Engineer: The target is an Lsm C-terminal domain-containing protein from the TACK group.

Target sequence: MANIGRRMFFDELSKLLKKIVTAVTIDGKTYTGNLEGYDPESMSICLTNAKDEEAKTIPQIFFVSNTISKIYTTEKPFNLQGLANRLERIFPRMVKHYDDIGVIVVMDKVRINASGLLEGSGPIAERALRVYNEFIKEKSKA

Starting minibinder, 65 residues: QLTLRDLRQEIMEAYRVFQGWLQEAKEDAGGGEIAPKAVADDTEIFREMVKYLTREYIESQLAAQ

Co-folded model of the target and the binder:
Amino acid sequence: MANIGRRMFFDELSKLLKKIVTAVTIDGKTYTGNLEGYDPESMSICLTNAKDEEAKTIPQIFFVSNTISKIYTTEKPFNLQGLANRLERIFPRMVKHYDDIGVIVVMDKVRINASGLLEGSGPIAERALRVYNEFIKEKSKA
Amino acid sequence: QLTLRDLRQEIMEAYRVFQGWLQEAKEDAGGGEIAPKAVADDTEIFREMVKYLTREYIESQLAAQ
Repeated sequence: MANIGRRMFFDELSKLLKKIVTAVTIDGKTYTGNLEGYDPESMSICLTNAKDEEAKTIPQIFFVSNTISKIYTTEKPFNLQGLANRLERIFPRMVKHYDDIGVIVVMDKVRINASGLLEGSGPIAERALRVYNEFIKEKSKA
Repeated sequence: QLTLRDLRQEIMEAYRVFQGWLQEAKEDAGGGEIAPKAVADDTEIFREMVKYLTREYIESQLAAQ
């Protein structure tokens, strides 16, 4: 029972790796950034590109030894397969979706994730980014 | 296994997409001149599509031996 519950807890926490989370410290301060890792024994966590409540970006911050009272995400799941389907309409049979790392690749040249353009430039990237921007707009209108 | 007919069909589909972009550009211009950069950009994309599809075909033929 305890081993199953512990595994389930860390299975769910691991799903937040590489995603934007908000961590609240025990003294009530909030930090929002990418969850890069955690230590299950101490519950230490690492965020990158973290933003505090009103200050500028902190490239990397570690919270050590139970200094966090909550970790939560405010992001809705991004429908990356839906975006890949849109890109297929204009790049037929030229779109690859790598589900395990959350990346779409167009013609082996342009890489896109939930946050937008990762790699690539020029007219192909501009067209792909236009589709991404339209996709995001339609998603917000529901 | 990709055939030459399959490659032809894929290129024809890419061409229809490209023609759709040119038609949009004509409509956006309202009967005036289409911006040369817009035509050049779309033409470059189409050229790259043909190169990609052709490469996939050739690679599929080499893998089949």

What is the site like?

Analyst: Two binder helices cover a nonpolar patch formed by target I90, F91, P92, M94, M107, P123 and I124. Charged target residues, including R93, D108, K109 and R127, surround it. All structures and binding effects here are computed predictions, not measurements.

Engineer: What does I45M do in the first round?

Analyst: It is predicted to bind far worse than the start. Binder I45, on helix 2, rests against target P123, I124 and R127, while methionine yields no reliable placement. This spot may need a compact, branched side chain.

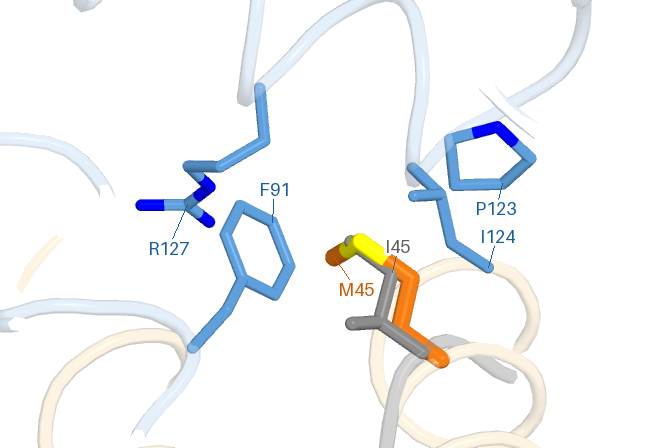
I45M, with the old side chain gray, the new one orange, and target F91, P123, I124 and R127 blue. These views use one predicted model apiece and draw its polar contacts as dashes; the text counts only contacts that most of the models share.

Engineer: And D42T with I45L, on the same helix?

Analyst: The pair is predicted to destabilize the complex. Threonine loses the salt bridge to target R127, and leucine keeps P123 and I124 but also lets go of R127. Contacts with target I90 and F91 are lost elsewhere. Either mutation could be responsible.

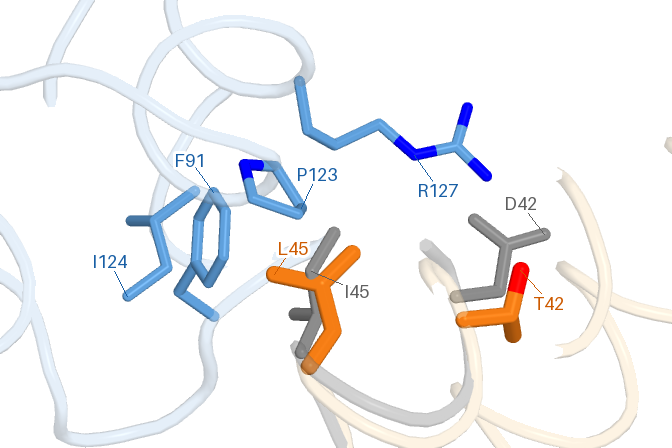
D42T and I45L near target P123, I124 and R127.

Engineer: What about E48I with M49V?

Analyst: Predicted binding is far worse, with no dependable pose. On helix 2, binder E48 pairs with target K109 and touches I124, while binder M49 meets target F91, M94 and M107. Losing the charge, the reach or both could explain it.

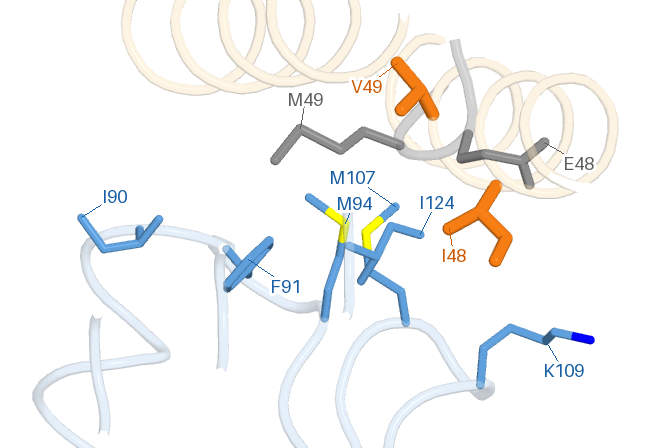
E48I and M49V near target F91, M94, M107 and K109.

Engineer: How does E44T fare?

Analyst: It is predicted to bind about equally well, so the start remains the running best. Either side chain leans on target P123 from helix 2, suggesting that this contact needs no charge.

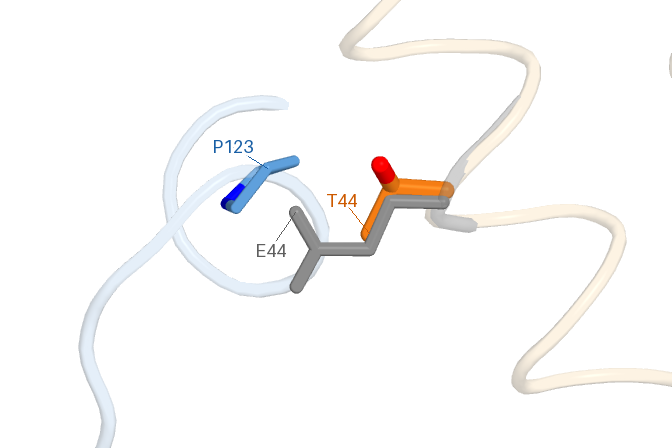
E44T beside target P123.

Engineer: Y52N, further along that helix?

Analyst: It is predicted to destabilize the complex severely. Tyrosine lies against target M94 and M107, and methionines pack well with aromatic rings. Small, polar asparagine probably cannot replace that surface, and no convincing pose emerges.

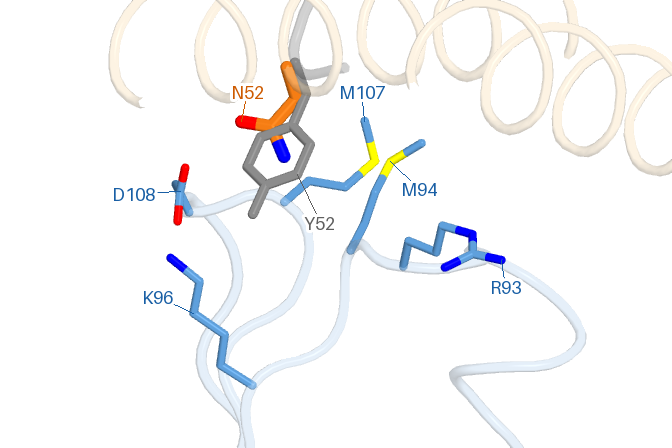
Y52N near target M94 and M107.

Engineer: Suppose E48V comes with Y52M.

Analyst: That design is predicted to bind far worse. It gives up both the acid facing target K109 and the ring against M94 and M107. Its placement is uncertain, and this round cannot separate the two losses.

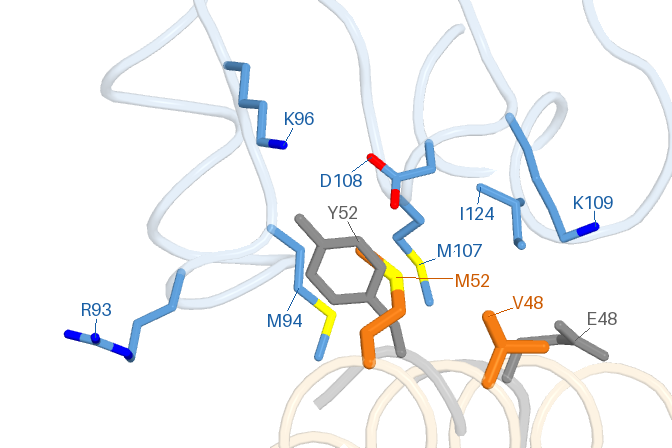
E48V and Y52M near target M94, M107, K109 and I124.

Engineer: What happens with I45Q?

Analyst: A large destabilization is predicted, with no trustworthy pose. Glutamine would bring a polar amide to where isoleucine meets target P123 and I124, probably a poor match for their hydrocarbon surfaces.

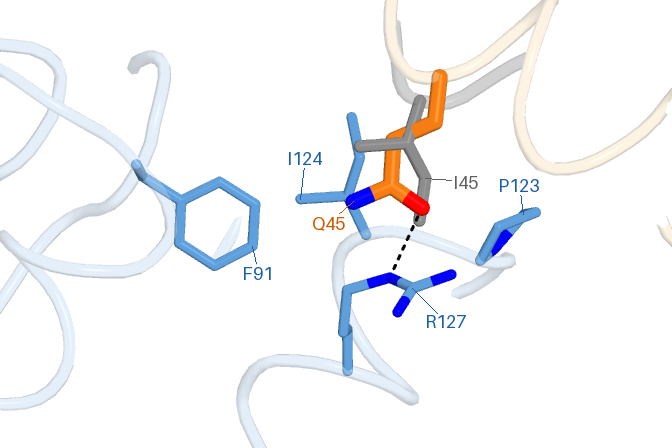
I45Q near target P123, I124 and R127.

Engineer: And V17Y, on helix 1?

Analyst: It is predicted to bind worse. Valine touches target I90, whereas tyrosine lies against R89 and P92 and hydrogen-bonds to the R89 backbone. Binder M49 also loses target F91, so the bulky ring may gain its bond at the expense of central packing.

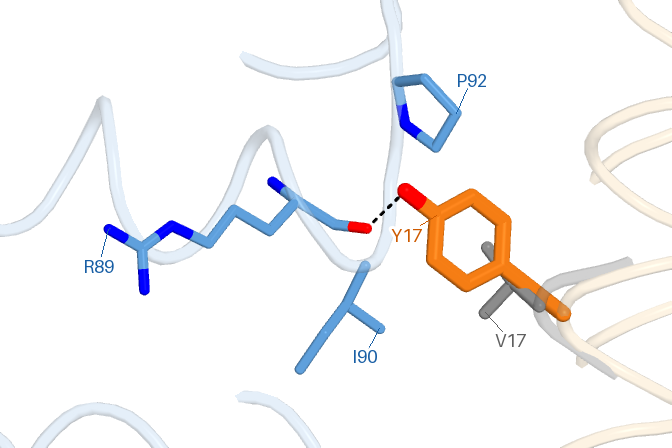
V17Y near target R89, I90 and P92.

Engineer: What does M49F give?

Analyst: Much worse predicted binding, and no reliable placement. Flexible methionine fits among target F91, M94 and M107. Phenylalanine is also nonpolar, but its rigid ring may be unable to follow that contour.

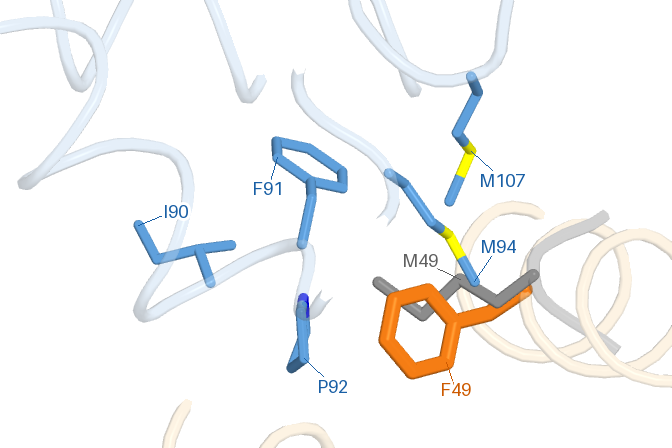
M49F near target F91, M94 and M107.

Engineer: How about E48R?

Analyst: This mutation is predicted to destabilize the complex. Contact with target I124 survives, but the salt bridge to K109 gives way to neighbouring positive charges, which likely repel.

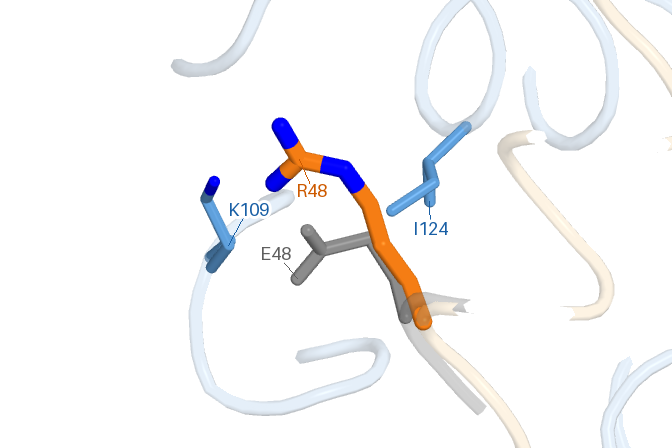
E48R near target K109 and I124.

Engineer: And E13D, on helix 1?

Analyst: It is predicted to bind better and becomes the running best. Both acids touch target P92. Binder V17 now reaches P92 too, and binder R55 pairs with target D108. The shorter acid may allow closer seating, but both new contacts also appear in weaker-ranked variants, so they do not fully explain the gain.

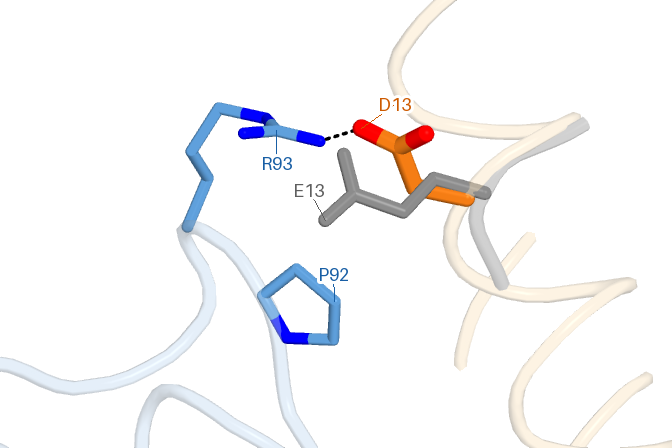
E13D near target P92 and R93.

Engineer: What do I34P and E56V do on that background?

Analyst: Together they are predicted to stabilize the complex, and both carry forward. Valine removes a helix 2 acid near target D108, plausibly easing repulsion without forming a lasting contact. Binder position 34 stays off the target, though proline might stiffen its loop. Neither mutation can take the credit alone.

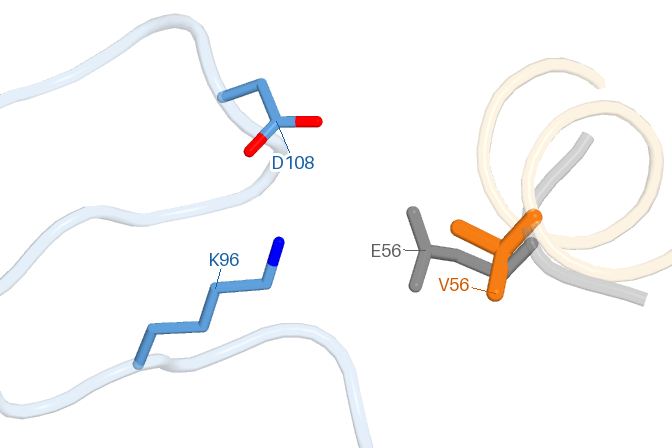
E56V near target K96 and D108.

Engineer: What about D41G with M49V?

Analyst: The pair is predicted to bind far worse than the running best, with no settled pose. Glycine removes an acid near target E126, but also the side chain touching P123, and may loosen helix 2. Valine probably falls short of target F91, M94 and M107, though M49V never appears alone.

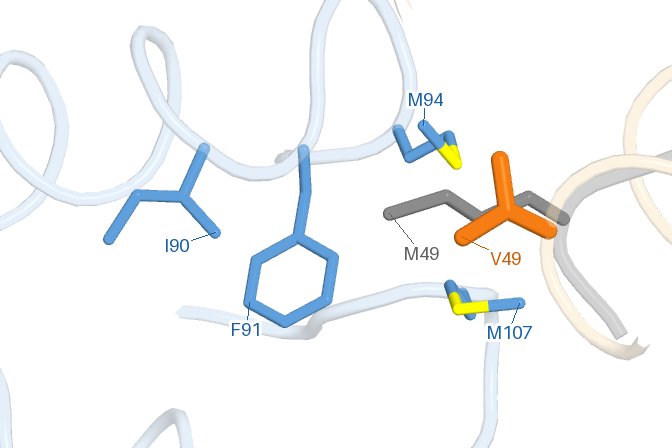
M49V near target F91, M94 and M107.

Engineer: And E10K with D41T?

Analyst: They are predicted to destabilize the complex. On helix 1, lysine replaces a salt bridge to target R93 with a like charge, although binder D13 picks up that arginine. Threonine only grazes target P123 and R127. Repulsion and thinner packing could both contribute.

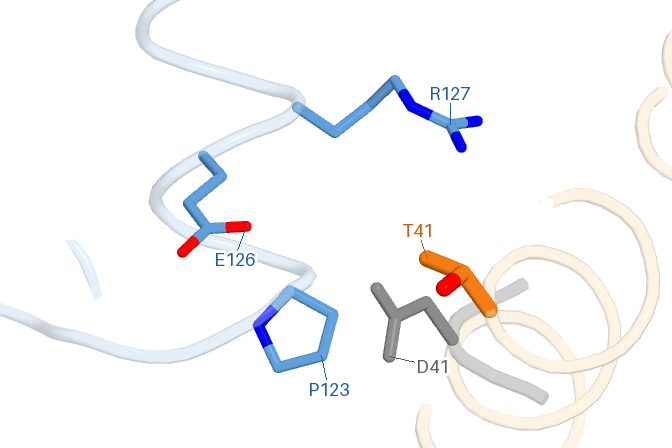
D41T near target P123, E126 and R127.

Engineer: How does E10D compare?

Analyst: Better binding is predicted, making this the running best. Aspartate keeps glutamate's packing and salt bridge with target R93, and binder D13 now pairs with it too. The shorter side chain may let both acids share the arginine.

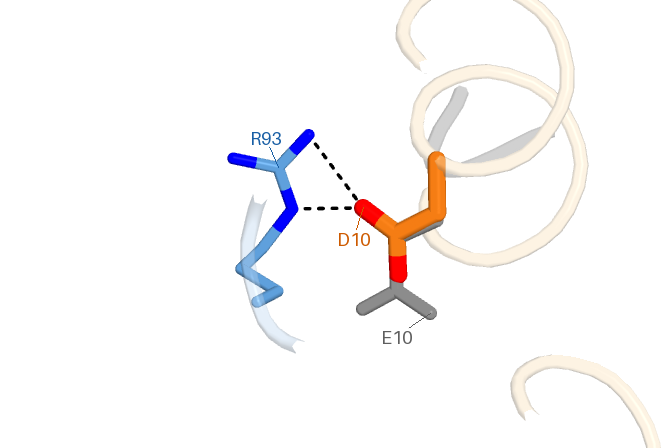
E10D beside target R93.

Engineer: What does Y52M do by itself?

Analyst: It is predicted to destabilize the complex greatly. Methionine retains target M94 and M107 but not D108. Binder D13, E44 and E48 lose their contacts with target R93, P123 and I124, respectively, while binder E24 gains a salt bridge to target R130. Tyrosine seems to help position the whole interface.

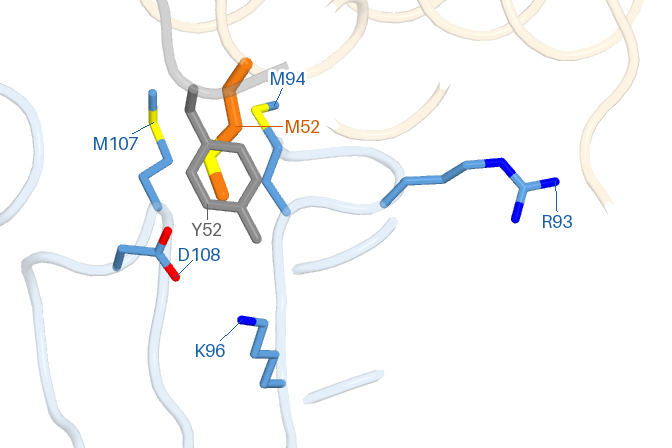
Y52M near target M94, M107 and D108.

Engineer: And D10E with E24Y, both on helix 1?

Analyst: That combination is predicted to bind far worse. Glutamate still pairs with target R93, but undoes a favorable mutation. Tyrosine loses binder E24's salt bridge to target R127 and finds no stable partner, which probably adds to the cost.

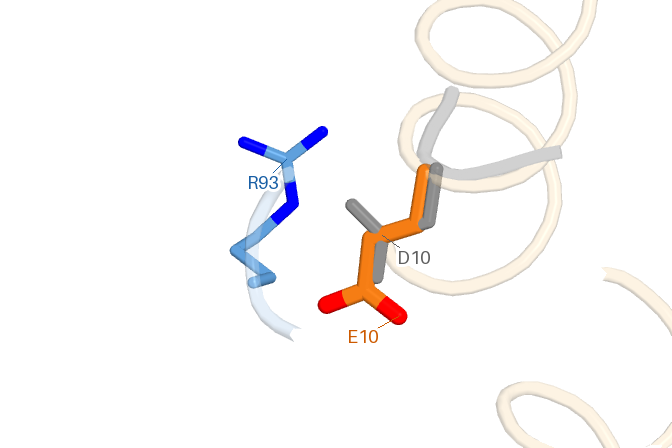
D10E beside target R93.

Engineer: What about Y52W?

Analyst: Predicted binding is much worse. Tryptophan keeps target M94 and M107, adds R93 and hydrogen-bonds to D108, while binder E44 loses target P123. The larger ring may shift helix 2, but the contacts do not explain so large a drop.

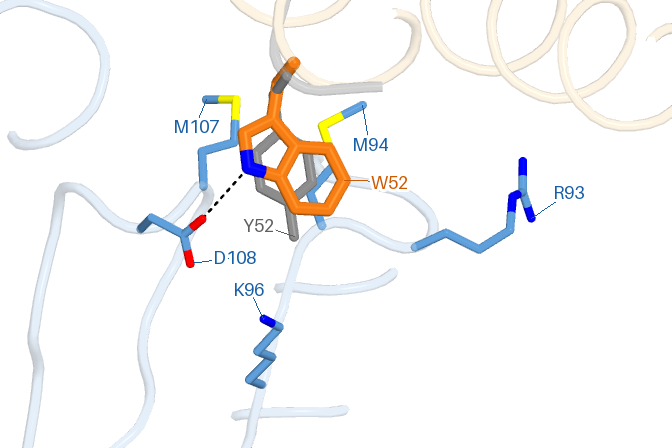
Y52W near target R93, M94, M107 and D108.

Engineer: Which design is best overall?

Analyst: The one carrying E10D, E13D, I34P and E56V. It is predicted to bind far better than the start, with a confidently modelled interface.

Its sequence: QLTLRDLRQDIMDAYRVFQGWLQEAKEDAGGGEPAPKAVADDTEIFREMVKYLTRVYIESQLAAQ

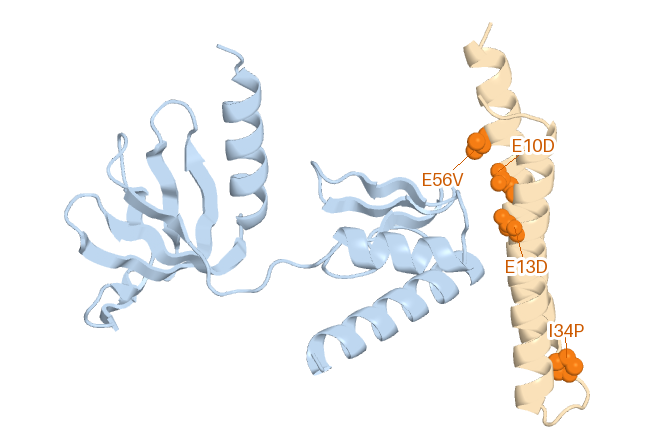
The final complex, with the target pale blue, the binder pale orange, and side chains that differ from the start as orange spheres.

Engineer: So what does this target want from a binder?

Analyst: The predictions favor a closely fitted nonpolar core. That means branched binder I45 against target P123 and I124, flexible binder M49 among target F91, M94 and M107, and the ring of binder Y52 across those methionines. Small binder V17 suits the neighbouring target I90 and P92.

Around that core, they favor complementary charges: binder aspartates at 10 and 13 for target R93, acids at 24 and 42 for target R127, and glutamate at 48 for target K109. A neutral residue at binder position 56 is favored, at least alongside proline at 34, and position 44 tolerates threonine. They argue against placing like charges together, adding bulk at 17, or reshaping the core side chains, even with similar chemistry.